Reshaping a nanobody against a DUF1905 domain

The starting design is a nanobody that rests its three CDR loops and part of its framework against a DUF1905 domain-containing protein from Erythrobacteraceae.

Target sequence: MQGEVVSVTGELLGWRNDAGMLATYLKITGEAAQDISAHELHARITSGKRRGFGSVKVEARIGESSWTTSVFPQDEGWFLPVKAAVRRAEALEEGTTTSAEITLL

Starting nanobody: QVQLVESGGGLVQPGGSLRLSCAASGSISRFLAVGWYRQAPGEQRESVASMTILGETNYADSVKGRFTISRDNAKNTVALQMNSLKPEDTAVYYCHAVEPLDTGLEDYWGQGTQVTVSS

Backbone model:
């Protein structure tokens, strides 16, 4: 069983904690979100358990950067955290529109 | 470096309530997600309740409507209010947090607090 790949294009969004540290993410909606939700449901039914935070483990790719992470539920969609190392490698900033390929694991 | 310490466990009768608290040695605002897992004897650890920094909450089906997760940034704690407790809620409850680092996501676990629901 090979991992399903979904594509996301969107604006890199951010928050800052009280110390001013920036965390960034891509919001996942539409068909990509539906595919992730179907994958999560199938995994949960098969295992009988929900992963922590309702998350789905993924391999993410932006440009030349690939890394293992998780997507987390938000409203009726998901979000993909984009770590600072990837932002630096791909010259991304908060507000940049970028595309990610997400392989569901 | 970050330590998570649970408190508030104990023995309670069916239908009763308990409030668990998780104190963090660092700021909880640095965590992408915080939550509670539980493990009964002979069982695998299972997710009970969680909250992301975007405010999304998630609950196991077996606890929906009875348990409520909350965070108190001023006290630097995460709480789990457990109402209408049942014997099947008996387990060790663990605080769990995830921090985004340059290298990836880092998990932190507390040592656990026992909850026993017995008639």
């Amino acid at each position: 069983m090979q991992g399903e790949v979904v594509s996301v294009t969107g604006e890199l969004l951010g928050w800052r904690n009280d110390a001013g540290m920036l965390a960034t993410y891509l919001k996942i909606t539409g068909e990509a979100a539906q595919d992730i939700s179907a994958h999560e449901l199938h995994a949960r039914i098969t295992s009988g358990k929900r992963r922590g935070f309702g998350s789905v483990k993924v391999e993410a790719r932006i440009g030349e950067s690939s890394w293992t992470t998780s997507v987390f539920p938000q409203d009726e969609g998901w979000f993909l955290p984009v770590k600072a190392a990837v932002r630096r490698a791909e010259a991304l900033e908060e507000g940049t529109t970028t595309s990610a390929e997400i392989t569901l694991l | 470096q970050v330590q998570l310490v649970e408190s508030g466990g104990g023995l309670v009768q069916p239908g009763g309530s308990l409030r668990l608290s998780c104190a963090a040695s660092g700021s909880i605002s640095r965590f992408l997600a915080v939550g509670w897992y539980r493990q009964a004897p002979g069982e695998q650890r299972e997710s009970v309740a969680s909250m992301t920094i975007l405010g999304e909450t998630n609950y196991a089906d077996s606890v929906k409507g009875r348990f409520t997760i909350s965070r108190d940034n001023a006290k630097n704690t995460v709480a789990l209010q457990m109402n209408s407790l049942k014997p099947e809620d008996t387990a060790v409850y663990y605080c769990h947090a995830v921090e985004p680092l340059d290298t990836g996501l880092e998990d932190y676990w507390g040592q656990g607090t026992q909850v026993t629901v017995s008639s």

Numbering is sequential along each chain and follows no antibody scheme. The binder's Leu32, in CDR1, lies on the target's Phe72, Phe79 and Pro81, while its Ala33, Ser50, His96 and Val98 gather around the target's Phe53. CDR2 runs from the target's Trp15 to Asp75, and Asp102 in CDR3 forms a salt bridge with the target's Arg88. Every structure and effect described here is computed, not measured. Each trial modifies the baseline, meaning the best design so far.

The first trial changes Ile53 to Phe in CDR2, where isoleucine touches the target's Trp15. Predicted binding goes up, and the variant becomes the baseline. The ring keeps Trp15 and also reaches the target's Tyr25 and Phe79, probably covering this aromatic patch more fully.

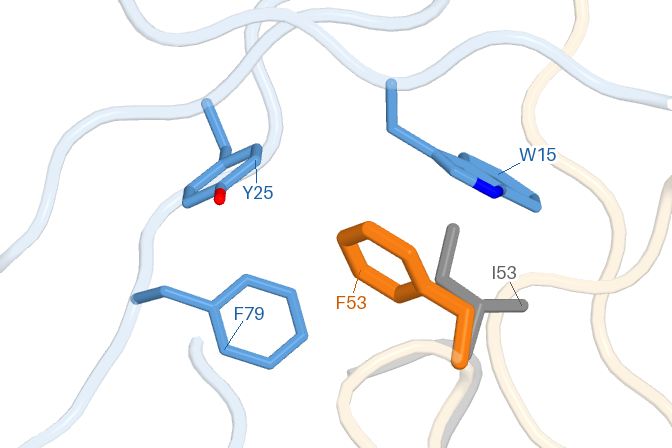
Ile53 to Phe beside the target's Trp15, Tyr25 and Phe79, with the old side chain gray, the new one orange and target residues blue. In every panel, a dashed line is a polar contact in that particular model; the discussion ignores those that don't recur across predictions.

Nearby, the binder's Glu56 is changed to Tyr. Glutamate lies along the target's Pro73 and Gln74 and hydrogen-bonds to the backbone of Asp75, close to that residue's negative charge. One would expect the variant to bind more tightly than the baseline, and it is kept. Tyrosine rests against all three residues. Relief of charge repulsion, together with a broad ring, plausibly outweighs the lost hydrogen bond.

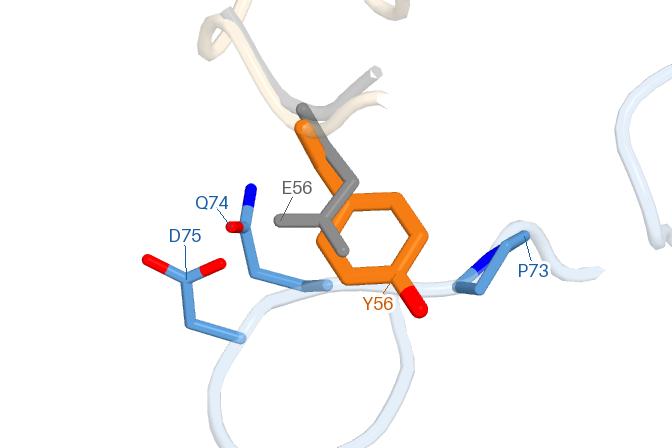
Glu56 to Tyr, with the target's Pro73, Gln74 and Asp75.

The next trial changes Leu54 to Tyr, at a CDR2 position touching the target's Tyr25, Gln74 and Phe79. The binder shows a predicted loss in affinity, so leucine stays. Tyrosine gains a hydrogen bond to Tyr25 but no longer meets Phe79, and its ring may be too bulky here.

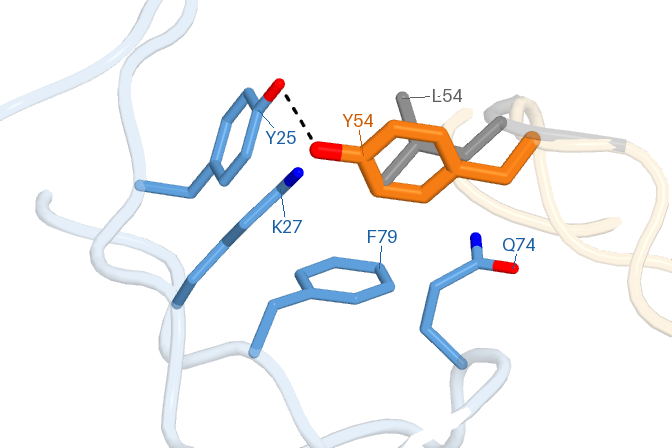
Leu54 to Tyr, with the target's Tyr25, Lys27, Gln74 and Phe79.

In CDR3, Pro100 to Leu replaces a residue that contacts the target's Trp15 and Ala23. Incorporating it is predicted to boost affinity, and it joins the baseline. Leucine trades Trp15 for the target's Pro81 and Lys83, while the binder's Val98 gains the target's Phe72. The loop seems to settle better against this nonpolar surface.

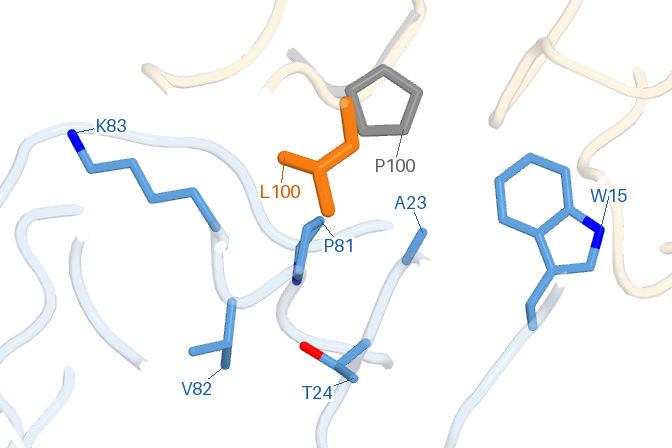
Pro100 to Leu, with the target's Trp15, Ala23, Pro81 and Lys83.

The binder's Phe53, spanning the target's Trp15, Tyr25 and Phe79, is now changed to Ala. Modelled binding goes down, and phenylalanine is retained. Alanine reaches only Trp15, as isoleucine did, supporting the idea that coverage of the whole patch matters.

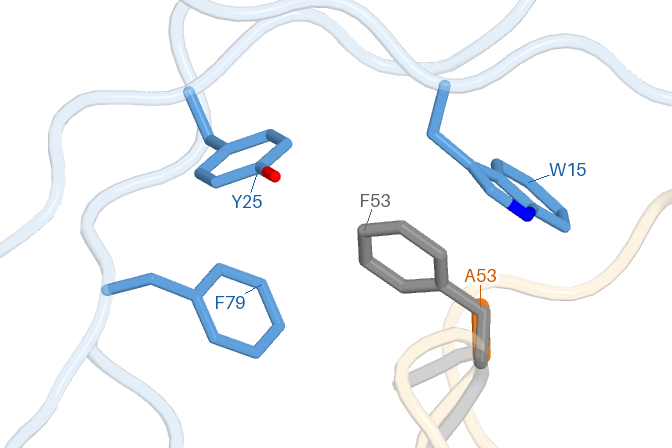
Binder Phe53 to Ala, with the target's Trp15, Tyr25 and Phe79.

One trial combines Thr52 to Met and Tyr56 to Ile in CDR2. Threonine touches the target's Phe79, and tyrosine its Pro73 and Gln74. One would expect far weaker binding, and neither replacement is kept. Methionine meets the target's Phe53 instead, isoleucine meets only Asp75, and the binder's Leu54 loses the target's Tyr25 and Phe79. The loop appears displaced, although either change could be responsible.

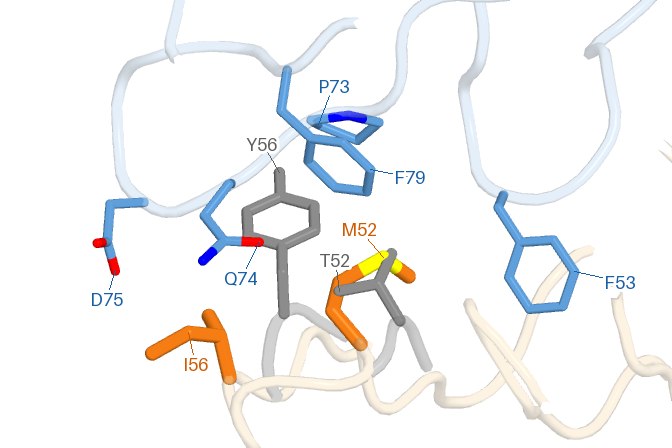
Thr52 to Met and Tyr56 to Ile, with the target's Phe53, Pro73, Gln74, Asp75 and Phe79.

The binder's Val98, which touches the target's Phe53 and Phe72, is next changed to Gly. The computed loss in affinity is large, so valine remains. Glycine only grazes Phe53. Removing the side chain probably leaves a hollow between the two rings and may also loosen CDR3.

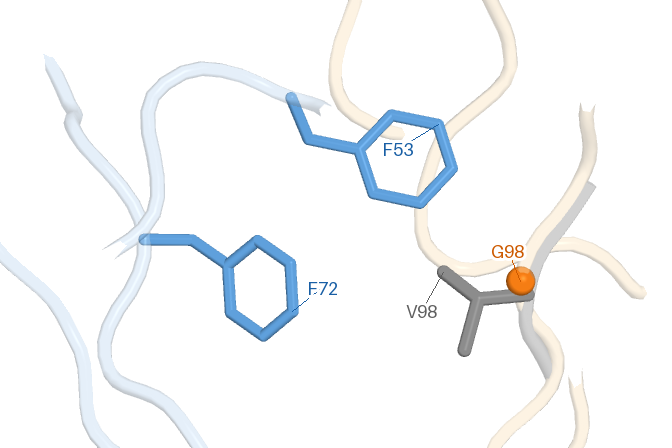
Val98 to Gly, with the target's Phe53 and Phe72.

Val34 to Pro in CDR1 is tried with Leu101 to Ile in CDR3. The old residues just brush the target's Phe53 and Lys83, respectively. Incorporating both is predicted to reduce affinity sharply, and the baseline stands. The new residues make equally faint contact, but the binder's Leu32 loses the target's Phe72, Phe79 and Pro81. Proline may distort CDR1, though its effect is not isolated.

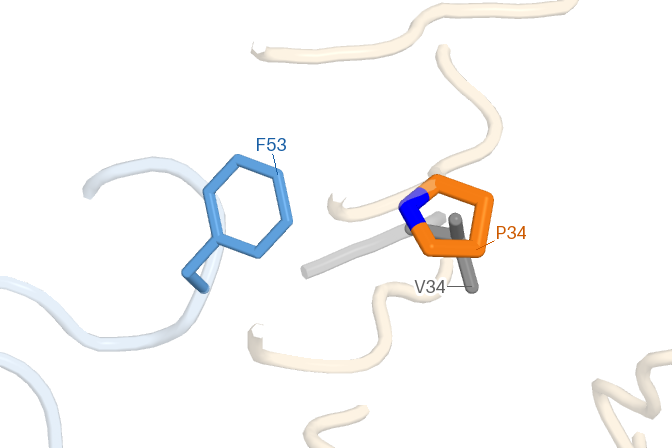
Val34 to Pro, with the target's Phe53.

Back in CDR3, Leu100 to Tyr alters the residue beside the target's Ala23, Pro81 and Lys83. Predicted binding falls steeply, so leucine is kept. Tyrosine holds these contacts and adds hydrogen bonds to the target backbone at Val82 and Lys83. However, the binder's Val98 loses the target's Phe72, and its Asp102 loses a backbone hydrogen bond to the target's Ala85. The larger ring seems to fit at its neighbors' expense.

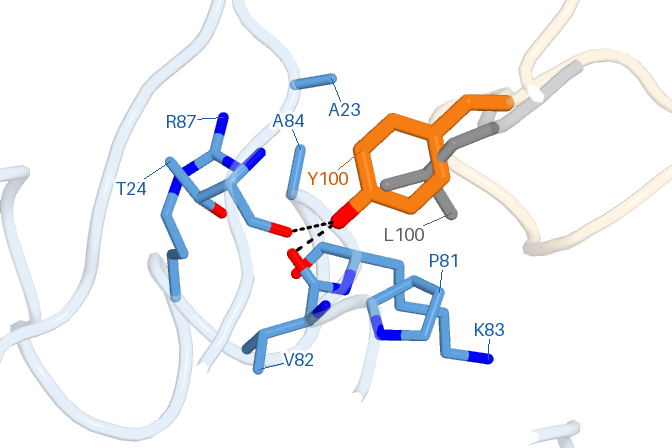
Leu100 to Tyr, with the target's Ala23, Pro81, Val82 and Lys83.

The binder's Leu54, still against the target's Tyr25, Gln74 and Phe79, is changed to Thr. One would expect about the same binding as the baseline, which is left unchanged. Threonine merely skims Gln74. Leucine's contacts therefore seem dispensable, suggesting that tyrosine suffered more from its bulk than from losing Phe79.

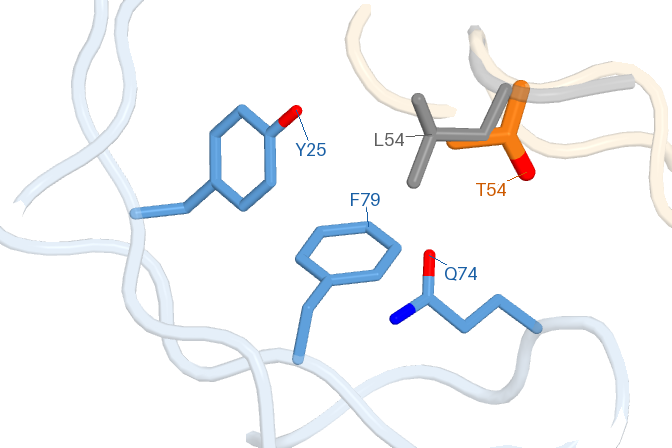
Leu54 to Thr, with the target's Tyr25, Gln74 and Phe79.

Gly104 to Asp adds a side chain to a CDR3 position at the fringe of the target's Lys83. The binder shows a predicted drop in affinity, and glycine stays. Aspartate makes only slight contact with the target's Thr68 and Lys83 and forms no salt bridge. The contacts do not explain the drop; the loop may need glycine's flexibility.

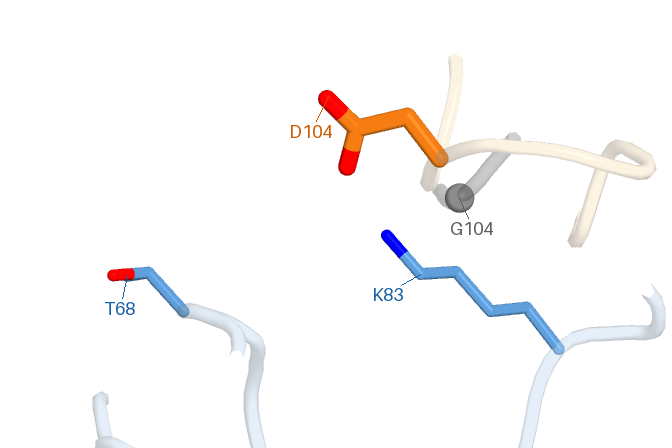
Gly104 to Asp, with the target's Thr68 and Lys83.

Another trial pairs Arg30 to Phe in CDR1 with Leu105 to Lys in CDR3. Arginine scarcely reaches the target's Asn17, whereas leucine lies on its Phe72 and Pro81. Incorporating the pair is predicted to reduce affinity greatly, and it is set aside. Phenylalanine gains the target's Trp15, Asn17 and Ala23. Lysine leaves the nonpolar patch for the target's Ser70, near the like charge of Arg51. This trial alone cannot separate their effects.

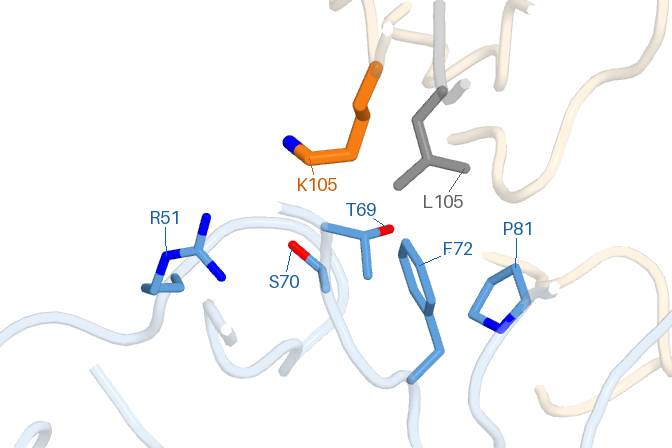
Leu105 to Lys, with the target's Arg51, Ser70, Phe72 and Pro81.

Leu105 to Lys is then tried alone, again replacing the side chain on the target's Phe72 and Pro81. Modelled binding is far down, and the baseline holds. Lysine finds no lasting partner, and the binder's Val98 also loses Phe72. This replacement is thus enough for a large loss, probably because a charged side chain suits the hydrophobic patch poorly.

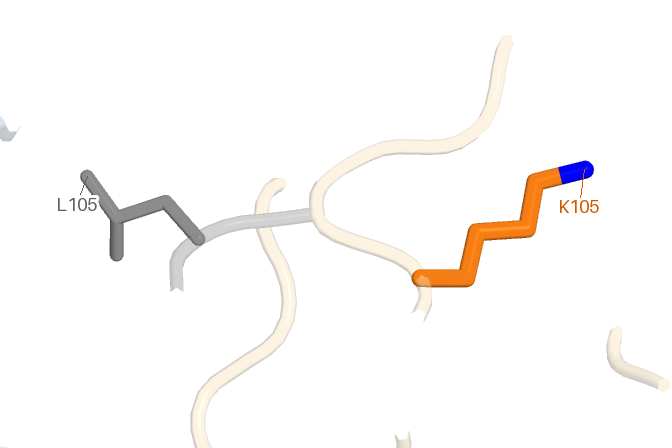
Leu105 to Lys, with the old binder overlaid on the new pose and no target residue near enough to draw.

Ser50 to Phe and Asn58 to Trp are made together in CDR2. Serine touches the target's Phe53, and asparagine contacts and hydrogen-bonds to its Arg50. One would expect tighter binding, and both enter the baseline. Phenylalanine covers the target's Phe53, Gly54 and Pro73, while tryptophan lies against Arg50, possibly in a cation–π interaction. The added surface appears to outweigh losing both the Arg50 hydrogen bond and one from the binder's Tyr37 to the target's Gly52. Neither replacement can be credited alone.

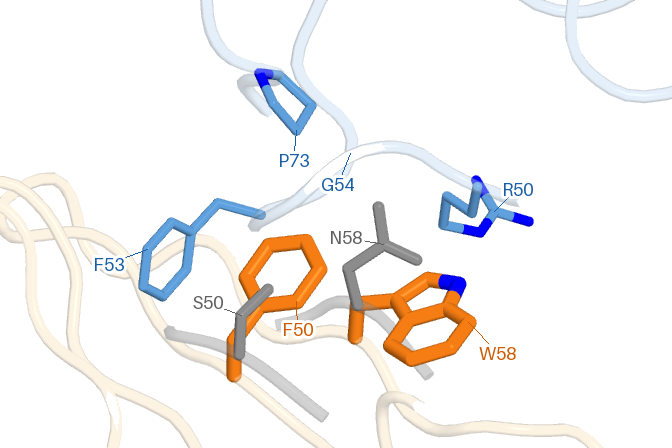
Ser50 to Phe and Asn58 to Trp, with the target's Arg50, Phe53, Gly54 and Pro73.

The binder's Tyr56, along the target's Pro73, Gln74 and Asp75, is changed to Asp. Computed affinity declines, so tyrosine is retained. Aspartate loses Pro73 and, like the original glutamate, hydrogen-bonds to the Asp75 backbone while sitting near its charge. Repulsion and reduced coverage are the likely costs.

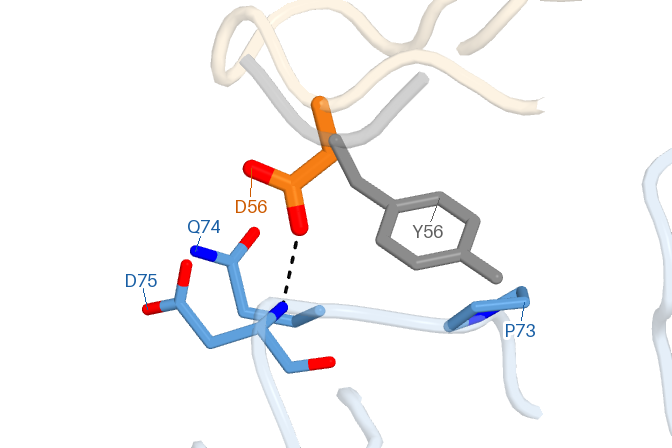
Tyr56 to Asp, with the target's Pro73, Gln74 and Asp75.

Leu105 to Tyr replaces a binder residue that now touches the target's Ser70 and Phe72. Incorporating it is predicted to reduce affinity, and leucine stays. Tyrosine keeps both contacts and hydrogen-bonds to the target's Thr69, but the binder's Val98 again loses Phe72. Leucine may simply leave Val98 better placed than tyrosine or lysine does.

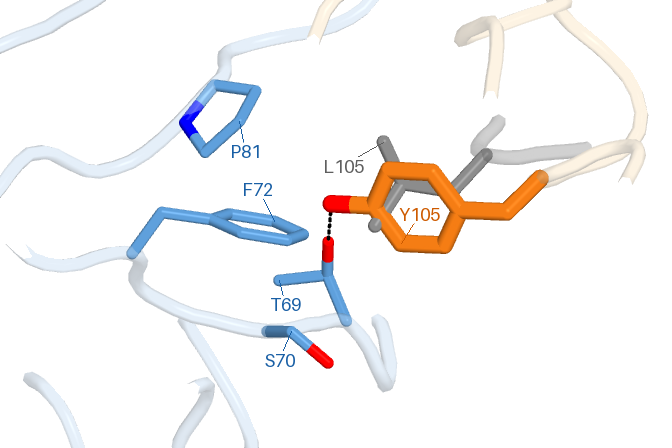
Leu105 to Tyr, with the target's Thr69, Ser70, Phe72 and Pro81.

Gly104 to Glu revisits the binder position just within reach of the target's Lys83. Predicted binding goes down, and glycine is kept. Glutamate makes no stable contact, and the binder's Asp102 loses its contact with the target's Ala84. As with aspartate, the cost may lie in loop shape or an unpaired charge.

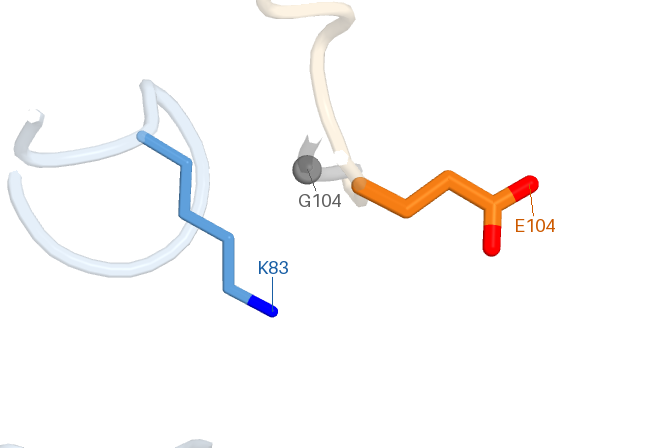
Gly104 to Glu, with the target's Lys83.

The best design carries Ser50 to Phe, Ile53 to Phe, Glu56 to Tyr, Asn58 to Trp and Pro100 to Leu. It is predicted to bind far better than the starting nanobody, and its interface is modelled with confidence.

Final nanobody: QVQLVESGGGLVQPGGSLRLSCAASGSISRFLAVGWYRQAPGEQRESVAFMTFLGYTWYADSVKGRFTISRDNAKNTVALQMNSLKPEDTAVYYCHAVELLDTGLEDYWGQGTQVTVSS

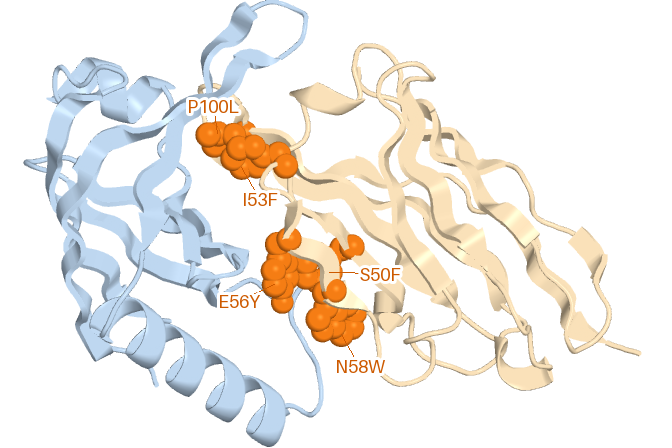
The final complex, with the target pale blue, the binder pale orange and side chains that differ from the start as orange spheres.

Against this target, the predictions favor aromatic side chains in CDR2: binder Phe53 across the target's Trp15, Tyr25 and Phe79, Tyr56 along its Pro73 to Asp75, and the Phe50 and Trp58 pair over its Phe53 and Arg50. Around the target's Phe72 and Pro81, they favor modest aliphatic residues, namely the binder's Val98, Leu100 and Leu105, with Leu32 remaining seated. Binder Asp102 keeps its salt bridge to the target's Arg88, though it is never tested directly. Position 54 accepts leucine or threonine, and position 104 does best as glycine among the residues tried.

The predictions disfavor acidic residues at binder positions 56 and 104, lysine at 105, and cutting back the side chains at 53 or 98. They also disfavor tyrosine at 54, 100 and 105, where each added hydrogen bond comes with a loss of nonpolar contact.